The site on this YciI family protein from Brucellaceae posed a problem of mixed chemistry. A binder had to cover a sheet face of aromatic and aliphatic side chains, satisfy the backbone along a strand edge, and accommodate the charged residues around the rim.

The target sequence was: MIAFRFAVSDPRRTRARAQLHDAHKKHIADAPFEVLMSGPAFQEGSDATTAALLIANVATLAELDSFNLTDPYVKSGVYIKTWILEWKNSEILRII

The starting design, a 77-residue minibinder, was: MIKLTKKQEKRLYKRLAKALAQTLRQIAKQDPNATVEIDEDNLYLVVDGKRFNMNKLVKDLVKLYIAIMDRRAEEQQ

A model of the two together, with the target as the first chain:
């Protein structure tokens, strides 16, 4: 199935975000499933807060949940909100 | 290698922006502090009063879609 994790960062944890950035990127690179896309969205009018979208081809949502709970950014509180949802009726599903 | 005209890319962009908006609305259903805003040129997710411009992510989706189409076309040769 195609699923996504969307995350919002804490503007008060920019130092921790910078320090954990390489560990976070390694965590994505080491995912036990295919990551189709990972990238940021930026807050309008501010540099303090970012959001991130990760799209993956997973066997179960539980697999993505476990990946999210072990993300250095989630464990450290750099990500203050995360959502994990199956991507139903995706245009990408029509070509996969 | 698949090449799209500018008009075709614009249509694909709009289709993928609409698809991403539908997905983001699932977040808005789960979180009362999350909303989706759309104007003619922009897709936004607003969380706790902070507006995030999604347009770059839509562009990234366009690139992903084209890359998958190219890979499938090469496999059919």

Every structure and every effect on binding described here came from computation rather than experiment. Residues belong to the binder unless marked as the target's.

At the outset, the binder's first helix lay over target F4, F6 and W87, its third strand made backbone hydrogen bonds with target F42 and E44, and its second helix ran past target M37 to I95. Each round was built on the current lead and compared with it.

Round 1 introduced Q26R, L45M and A73L, and predicted binding was improved. In the first helix, Q26 had only grazed the target, whereas arginine lay against target L85 and hydrogen-bonded to the backbone of target E86. M45, in the second strand, kept leucine's contact with target F6, and position 73 stayed off the interface. No single mutation could be credited, and all three entered the current lead.

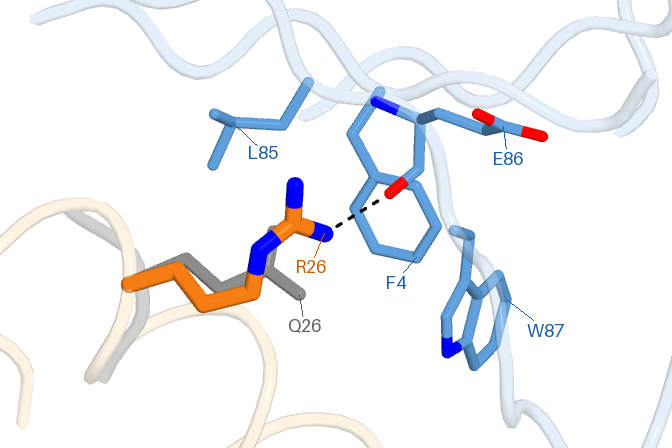
Q26R beside target F4, L85, E86 and W87, with the old side chain gray, the new one orange and target residues blue. The close-ups each come from a single predicted structure, whose polar contacts are dashed; the text goes by what most predictions agree on, which may be fewer bonds.

Round 2 paired R15Y with D60E and left predicted binding unchanged. Tyrosine replaced the first helix's salt bridge to target E91 with a hydrogen bond and packing, apparently an even trade. In the second helix, glutamate rested on target M37 as aspartate had. Neither was kept.

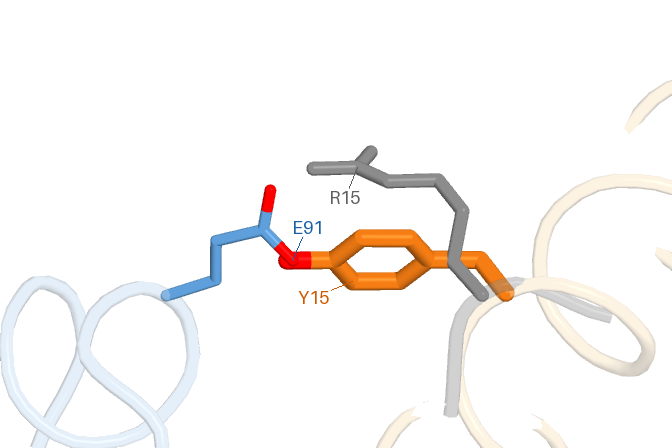
R15Y with target E91.

R26Q and Q30A followed in round 3, with no change in predicted binding. Restoring glutamine removed the hydrogen bond to target E86, and alanine gave up glancing contacts with target W83 and L85. The current lead stayed, but R26 now looked a doubtful explanation for the earlier gain.

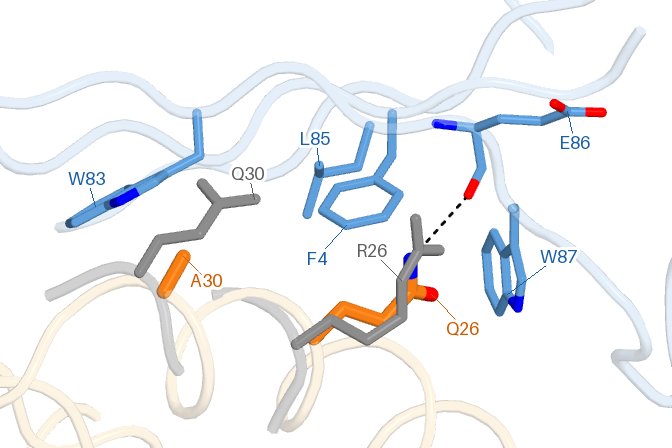
R26Q and Q30A near target W83, L85 and E86.

In round 4, L16K, R51N and R72I were computed to be neutral and were set aside. K16 newly reached the backbone of target I92, while I72 lost arginine's hydrogen bonds to target I95 and I96, and the R15 salt bridge disappeared. N51 preserved the strand pairing with target E44, which relied on main-chain atoms.

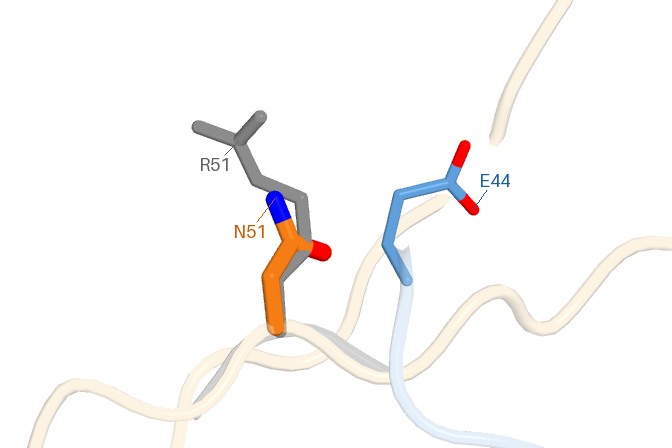
R51N with target E44.

Round 5 combined R15K, M54F and L61A, which were predicted to weaken binding greatly and were discarded. Lysine lost the salt bridge to target E91, and phenylalanine occupied methionine's place against target F6 and A41. In the second helix, L61 had covered target M37 and W87, but alanine scarcely reached the methionine. Lost nonpolar packing was a plausible cause, although crowding by the rigid F54 ring could not be excluded.

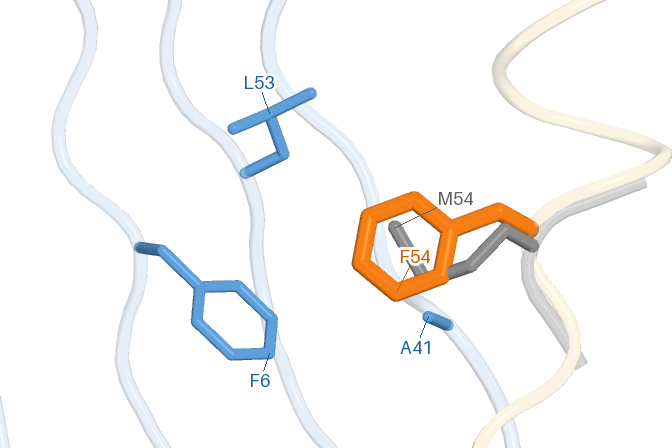
M54F among target F6, A41 and L53.

With T23G, L57H and M69Q in round 6, predicted binding held steady, as did the current lead. Glycine gave up threonine's hydrogen bond to target W87, while neighboring L20 settled against that ring. Histidine retained leucine's contacts with target M37, A41 and L53 and hydrogen-bonded to the backbone of target G39, perhaps offsetting its polarity. Q69 lost only a faint contact.

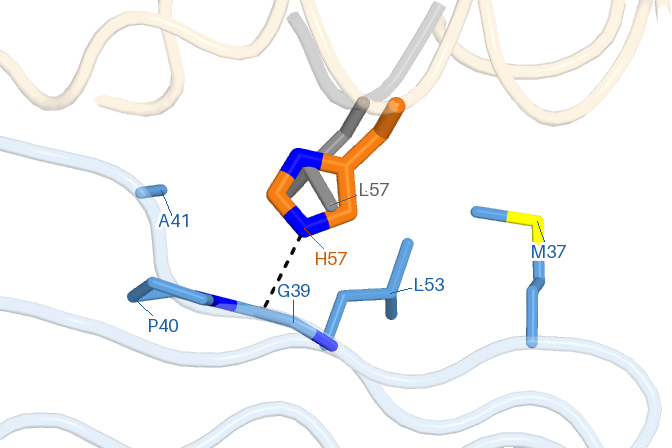
L57H with target M37, G39, P40, A41 and L53.

Round 7 tried R26L, R51E and Y65W, without effect on predicted binding. Leucine lost the bond to target E86, and tryptophan shifted position 65 from target I95 to I92. Even with its charge reversed, residue 51 kept its backbone pairing with target E44. None was retained.

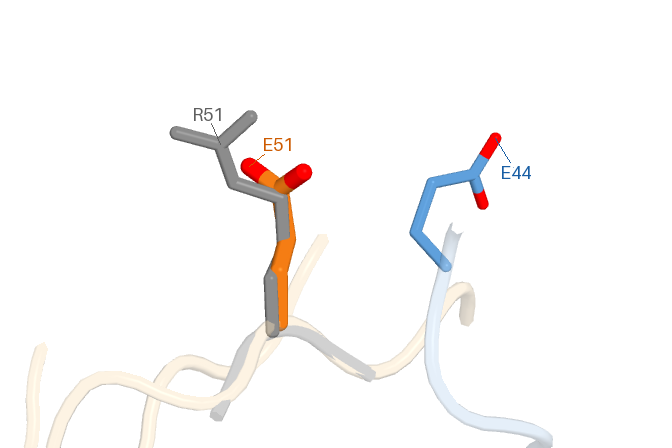
R51E beside target E44.

R26K, R72K and Q76A, in round 8, left predicted binding where it was and were dropped. Neither lysine reproduced arginine's backbone hydrogen bonds, to target E86 from position 26 or to target I95 and I96 from position 72. These peripheral bonds seemed to add little, perhaps because water competes for them. Position 76 made no stable contact either way.

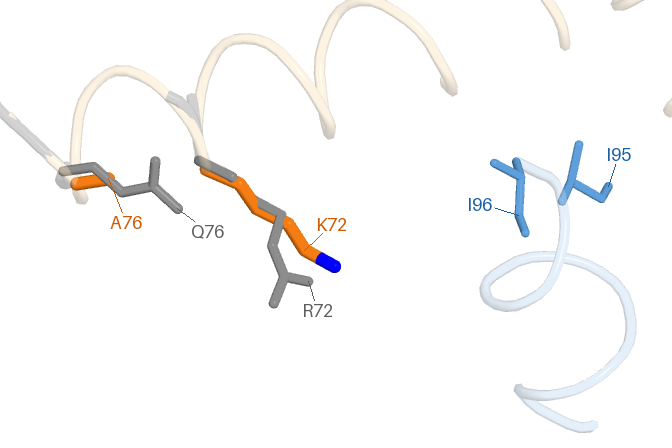
R72K and Q76A with target I95 and I96.

Round 9 brought D60S and L61N, and predicted binding was reduced. Serine still touched target M37, but asparagine lost that contact and kept only target W87. An amide is costly to bury among nonpolar groups, so position 61 was the likelier culprit, though it was not tested alone. The pair was rejected.

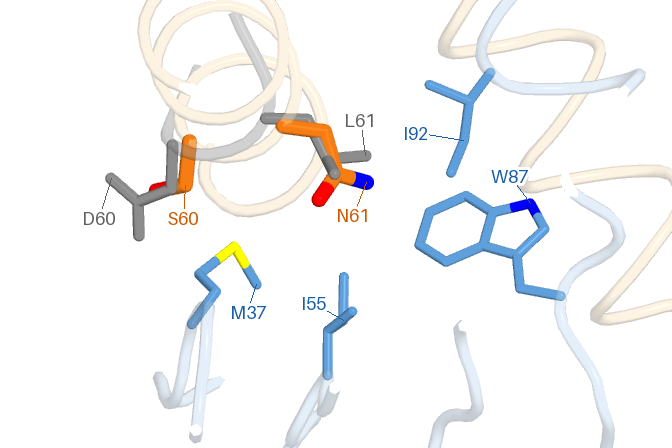
L61N and D60S near target M37, I55, W87 and I92.

A19G and D60E made no difference to predicted binding in round 10 and were not adopted. Position 19, in the first helix, skimmed target W87 with or without its methyl group. Glutamate again lay on target M37, suggesting that the length of this acid mattered little.

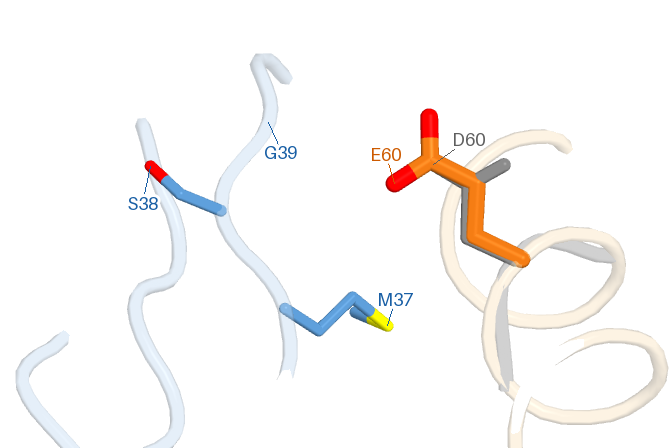
D60E beside target M37, S38 and G39.

In round 11, A19V, R26Y and L61F were computed to be neutral, leaving the current lead in place. Valine reached target I92, and tyrosine, unlike arginine, only brushed target L85. F61 lost target M37 and kept W87, just as asparagine had. That contrast suggested that nonpolar bulk at 61 mattered more than the particular contact with methionine.

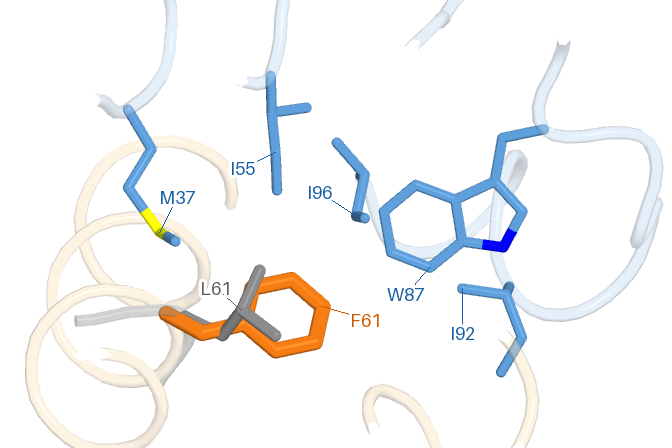
L61F among target M37, W87 and I92.

Round 12 made T23A and Y44F, which were predicted to strengthen binding. Alanine gave up the hydrogen bond to target W87 and packed against both that ring and target F4, while L20 gained contacts with target L53 and W87. A small nonpolar residue may have let the first helix seat more snugly. In the second strand, phenylalanine lay on target E44 as tyrosine had. Both mutations joined the current lead.

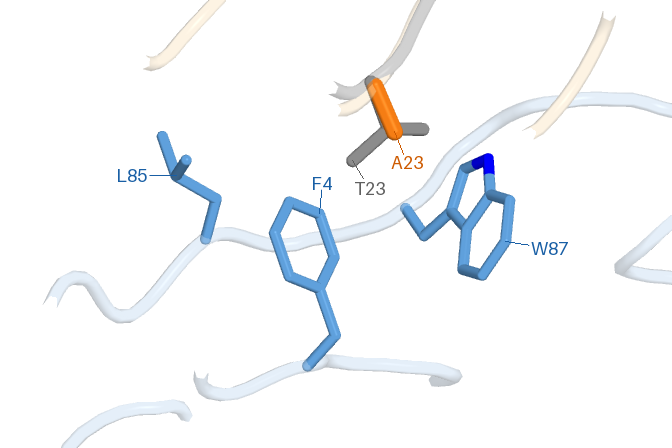
T23A with target F4, L85 and W87.

L24K and F52W, in round 13, were computed to be strongly unfavorable. No reliable bound arrangement emerged, so there were no new contacts to interpret. L24 had rested on target F6, and F52, in the third strand, had nestled among target V8, A41, Q43, T49, T50 and A51. A buried charge, an oversized ring or both could have been responsible. Neither went forward.

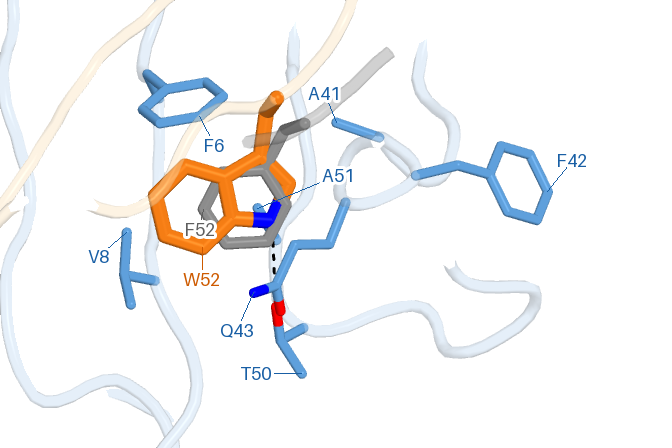
F52W with target F6, V8, A41, Q43, T50 and A51.

Predicted binding was unchanged by F44Y and R72K in round 14, and the current lead stood. Tyrosine kept the packing on target E44, while lysine held the backbone bond to target I96 but not the one to target R94. Tolerance of the restored hydroxyl pointed indirectly to T23A as the source of the preceding gain.

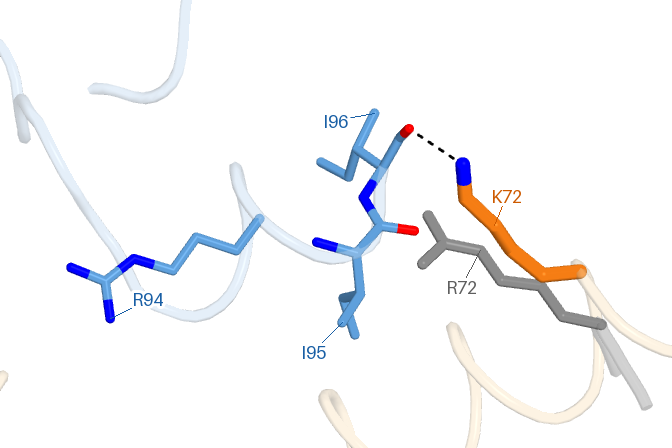
R72K beside target R94, I95 and I96.

Round 15 tested K3R and I68L, with no shift in predicted binding. Position 3 stayed clear of the target. Late in the second helix, leucine kept isoleucine's contact with target I95 and added target I96, so either aliphatic shape seemed adequate. Both mutations were left behind.

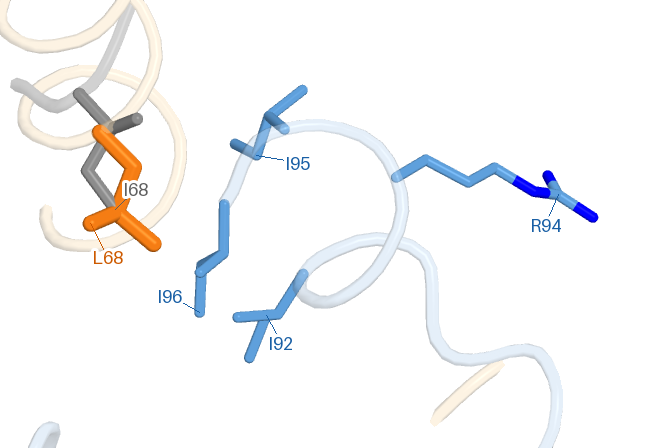
I68L near target I92, R94, I95 and I96.

In round 16, R26E and N33Q neither improved nor reduced predicted binding and were not kept. Glutamate lost the bond to target E86, and loop residue 33 remained at the fringe of target K81. Tolerance of a charge reversal reinforced the view that position 26 was permissive.

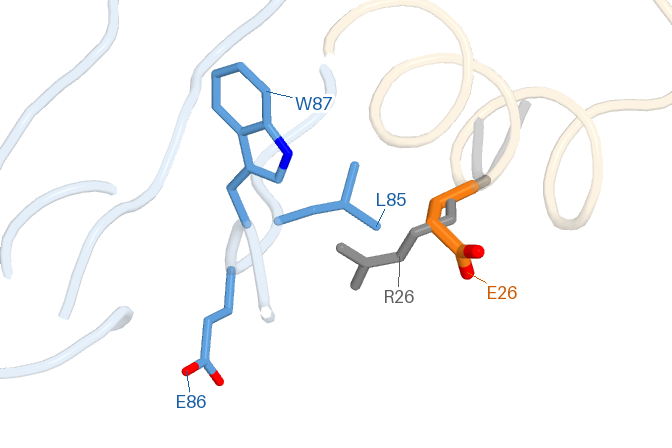
R26E with target L85, E86 and W87.

Q30L, L64K and R72Q were computed to be neutral in round 17, so the current lead remained. L30 was as marginal as glutamine, and Q72 lost the bonds to target R94 and I96. In the second helix, K64 gave up target M37 but still lay on target L36, probably through its methylene groups.

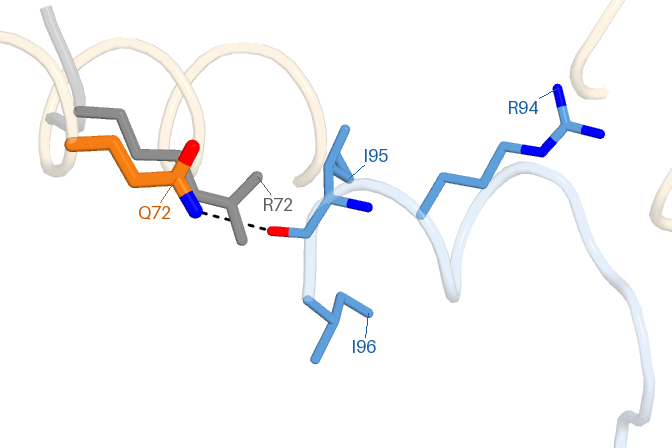
R72Q near target R94, I95 and I96.

Round 18 introduced M45F, L57P and R72T, a set computed to be unfavorable and not retained. F45 still met target F6, but L24 and I27 lost that ring. Proline kept only target A41 from leucine's broad footprint and may have distorted the second helix. T72 left the target, a loss tolerated before, so suspicion fell on the other two mutations.

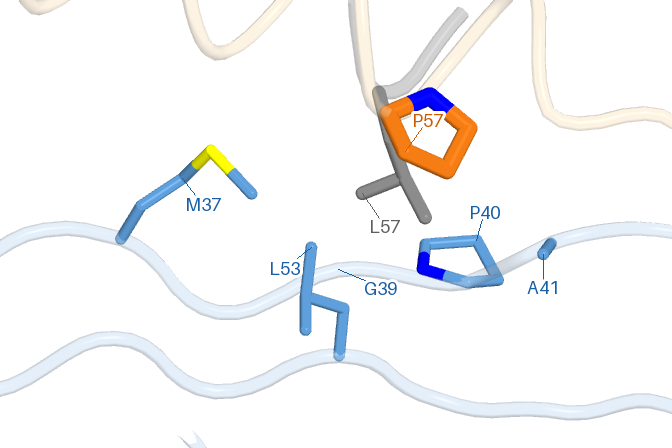
L57P with target M37, G39, P40, A41 and L53.

R26A, D48I and L64E left predicted binding unchanged in round 19 and were not adopted. In the loop, isoleucine exchanged the salt bridge to target K81 for packing on target V8, K81 and W83, while D31 also lost its bridge to that lysine. New packing may have balanced the lost charge pairs. A26 dropped the bond to target E86, and E64 retained only target L36.

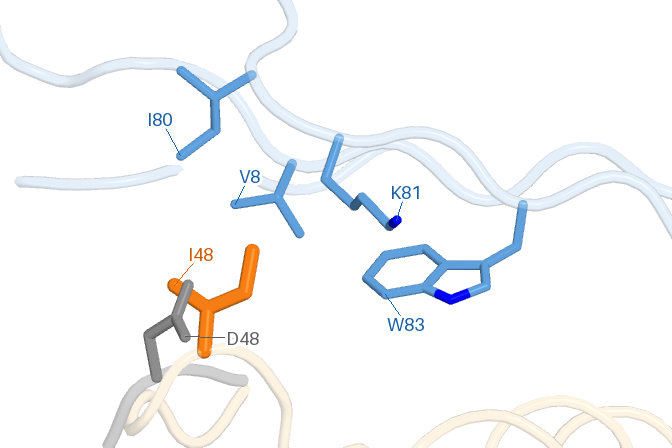
D48I among target V8, I80, K81 and W83.

The best design overall came from round 12 and carried T23A, Q26R, Y44F, L45M and A73L. Its predicted binding was greatly improved over the start, and its interface was modelled with confidence.

Its sequence was: MIKLTKKQEKRLYKRLAKALAQALRRIAKQDPNATVEIDEDNLFMVVDGKRFNMNKLVKDLVKLYIAIMDRRLEEQQ

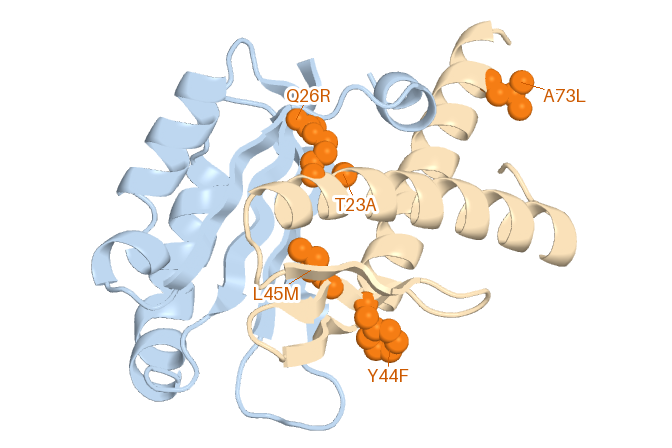
The whole final complex, with the target pale blue, the binder pale orange and side chains that differ from the start as orange spheres.

The predictions favored a closely fitted nonpolar center, although most evidence came from combined mutations. That meant a small residue, preferably alanine, at 23 against target F4 and W87, with L20, L24, I27 and M45 covering the nearby hydrophobic surface around target L53 and F6. It also meant phenylalanine at 52 by target V8 and A51, leucine or histidine at 57 by target G39 and A41, and a sizeable hydrophobe at 61 near target M37, W87 and I92. Backbone pairing from positions 51 and 53 to target E44 and F42 completed the interface, while rim positions 26, 64 and 72 accepted varied side chains. The changes to avoid, each implicated only alongside others, were small or polar residues at 61, proline at 57, lysine at 24, and added aromatic bulk at 45, 52 or 54.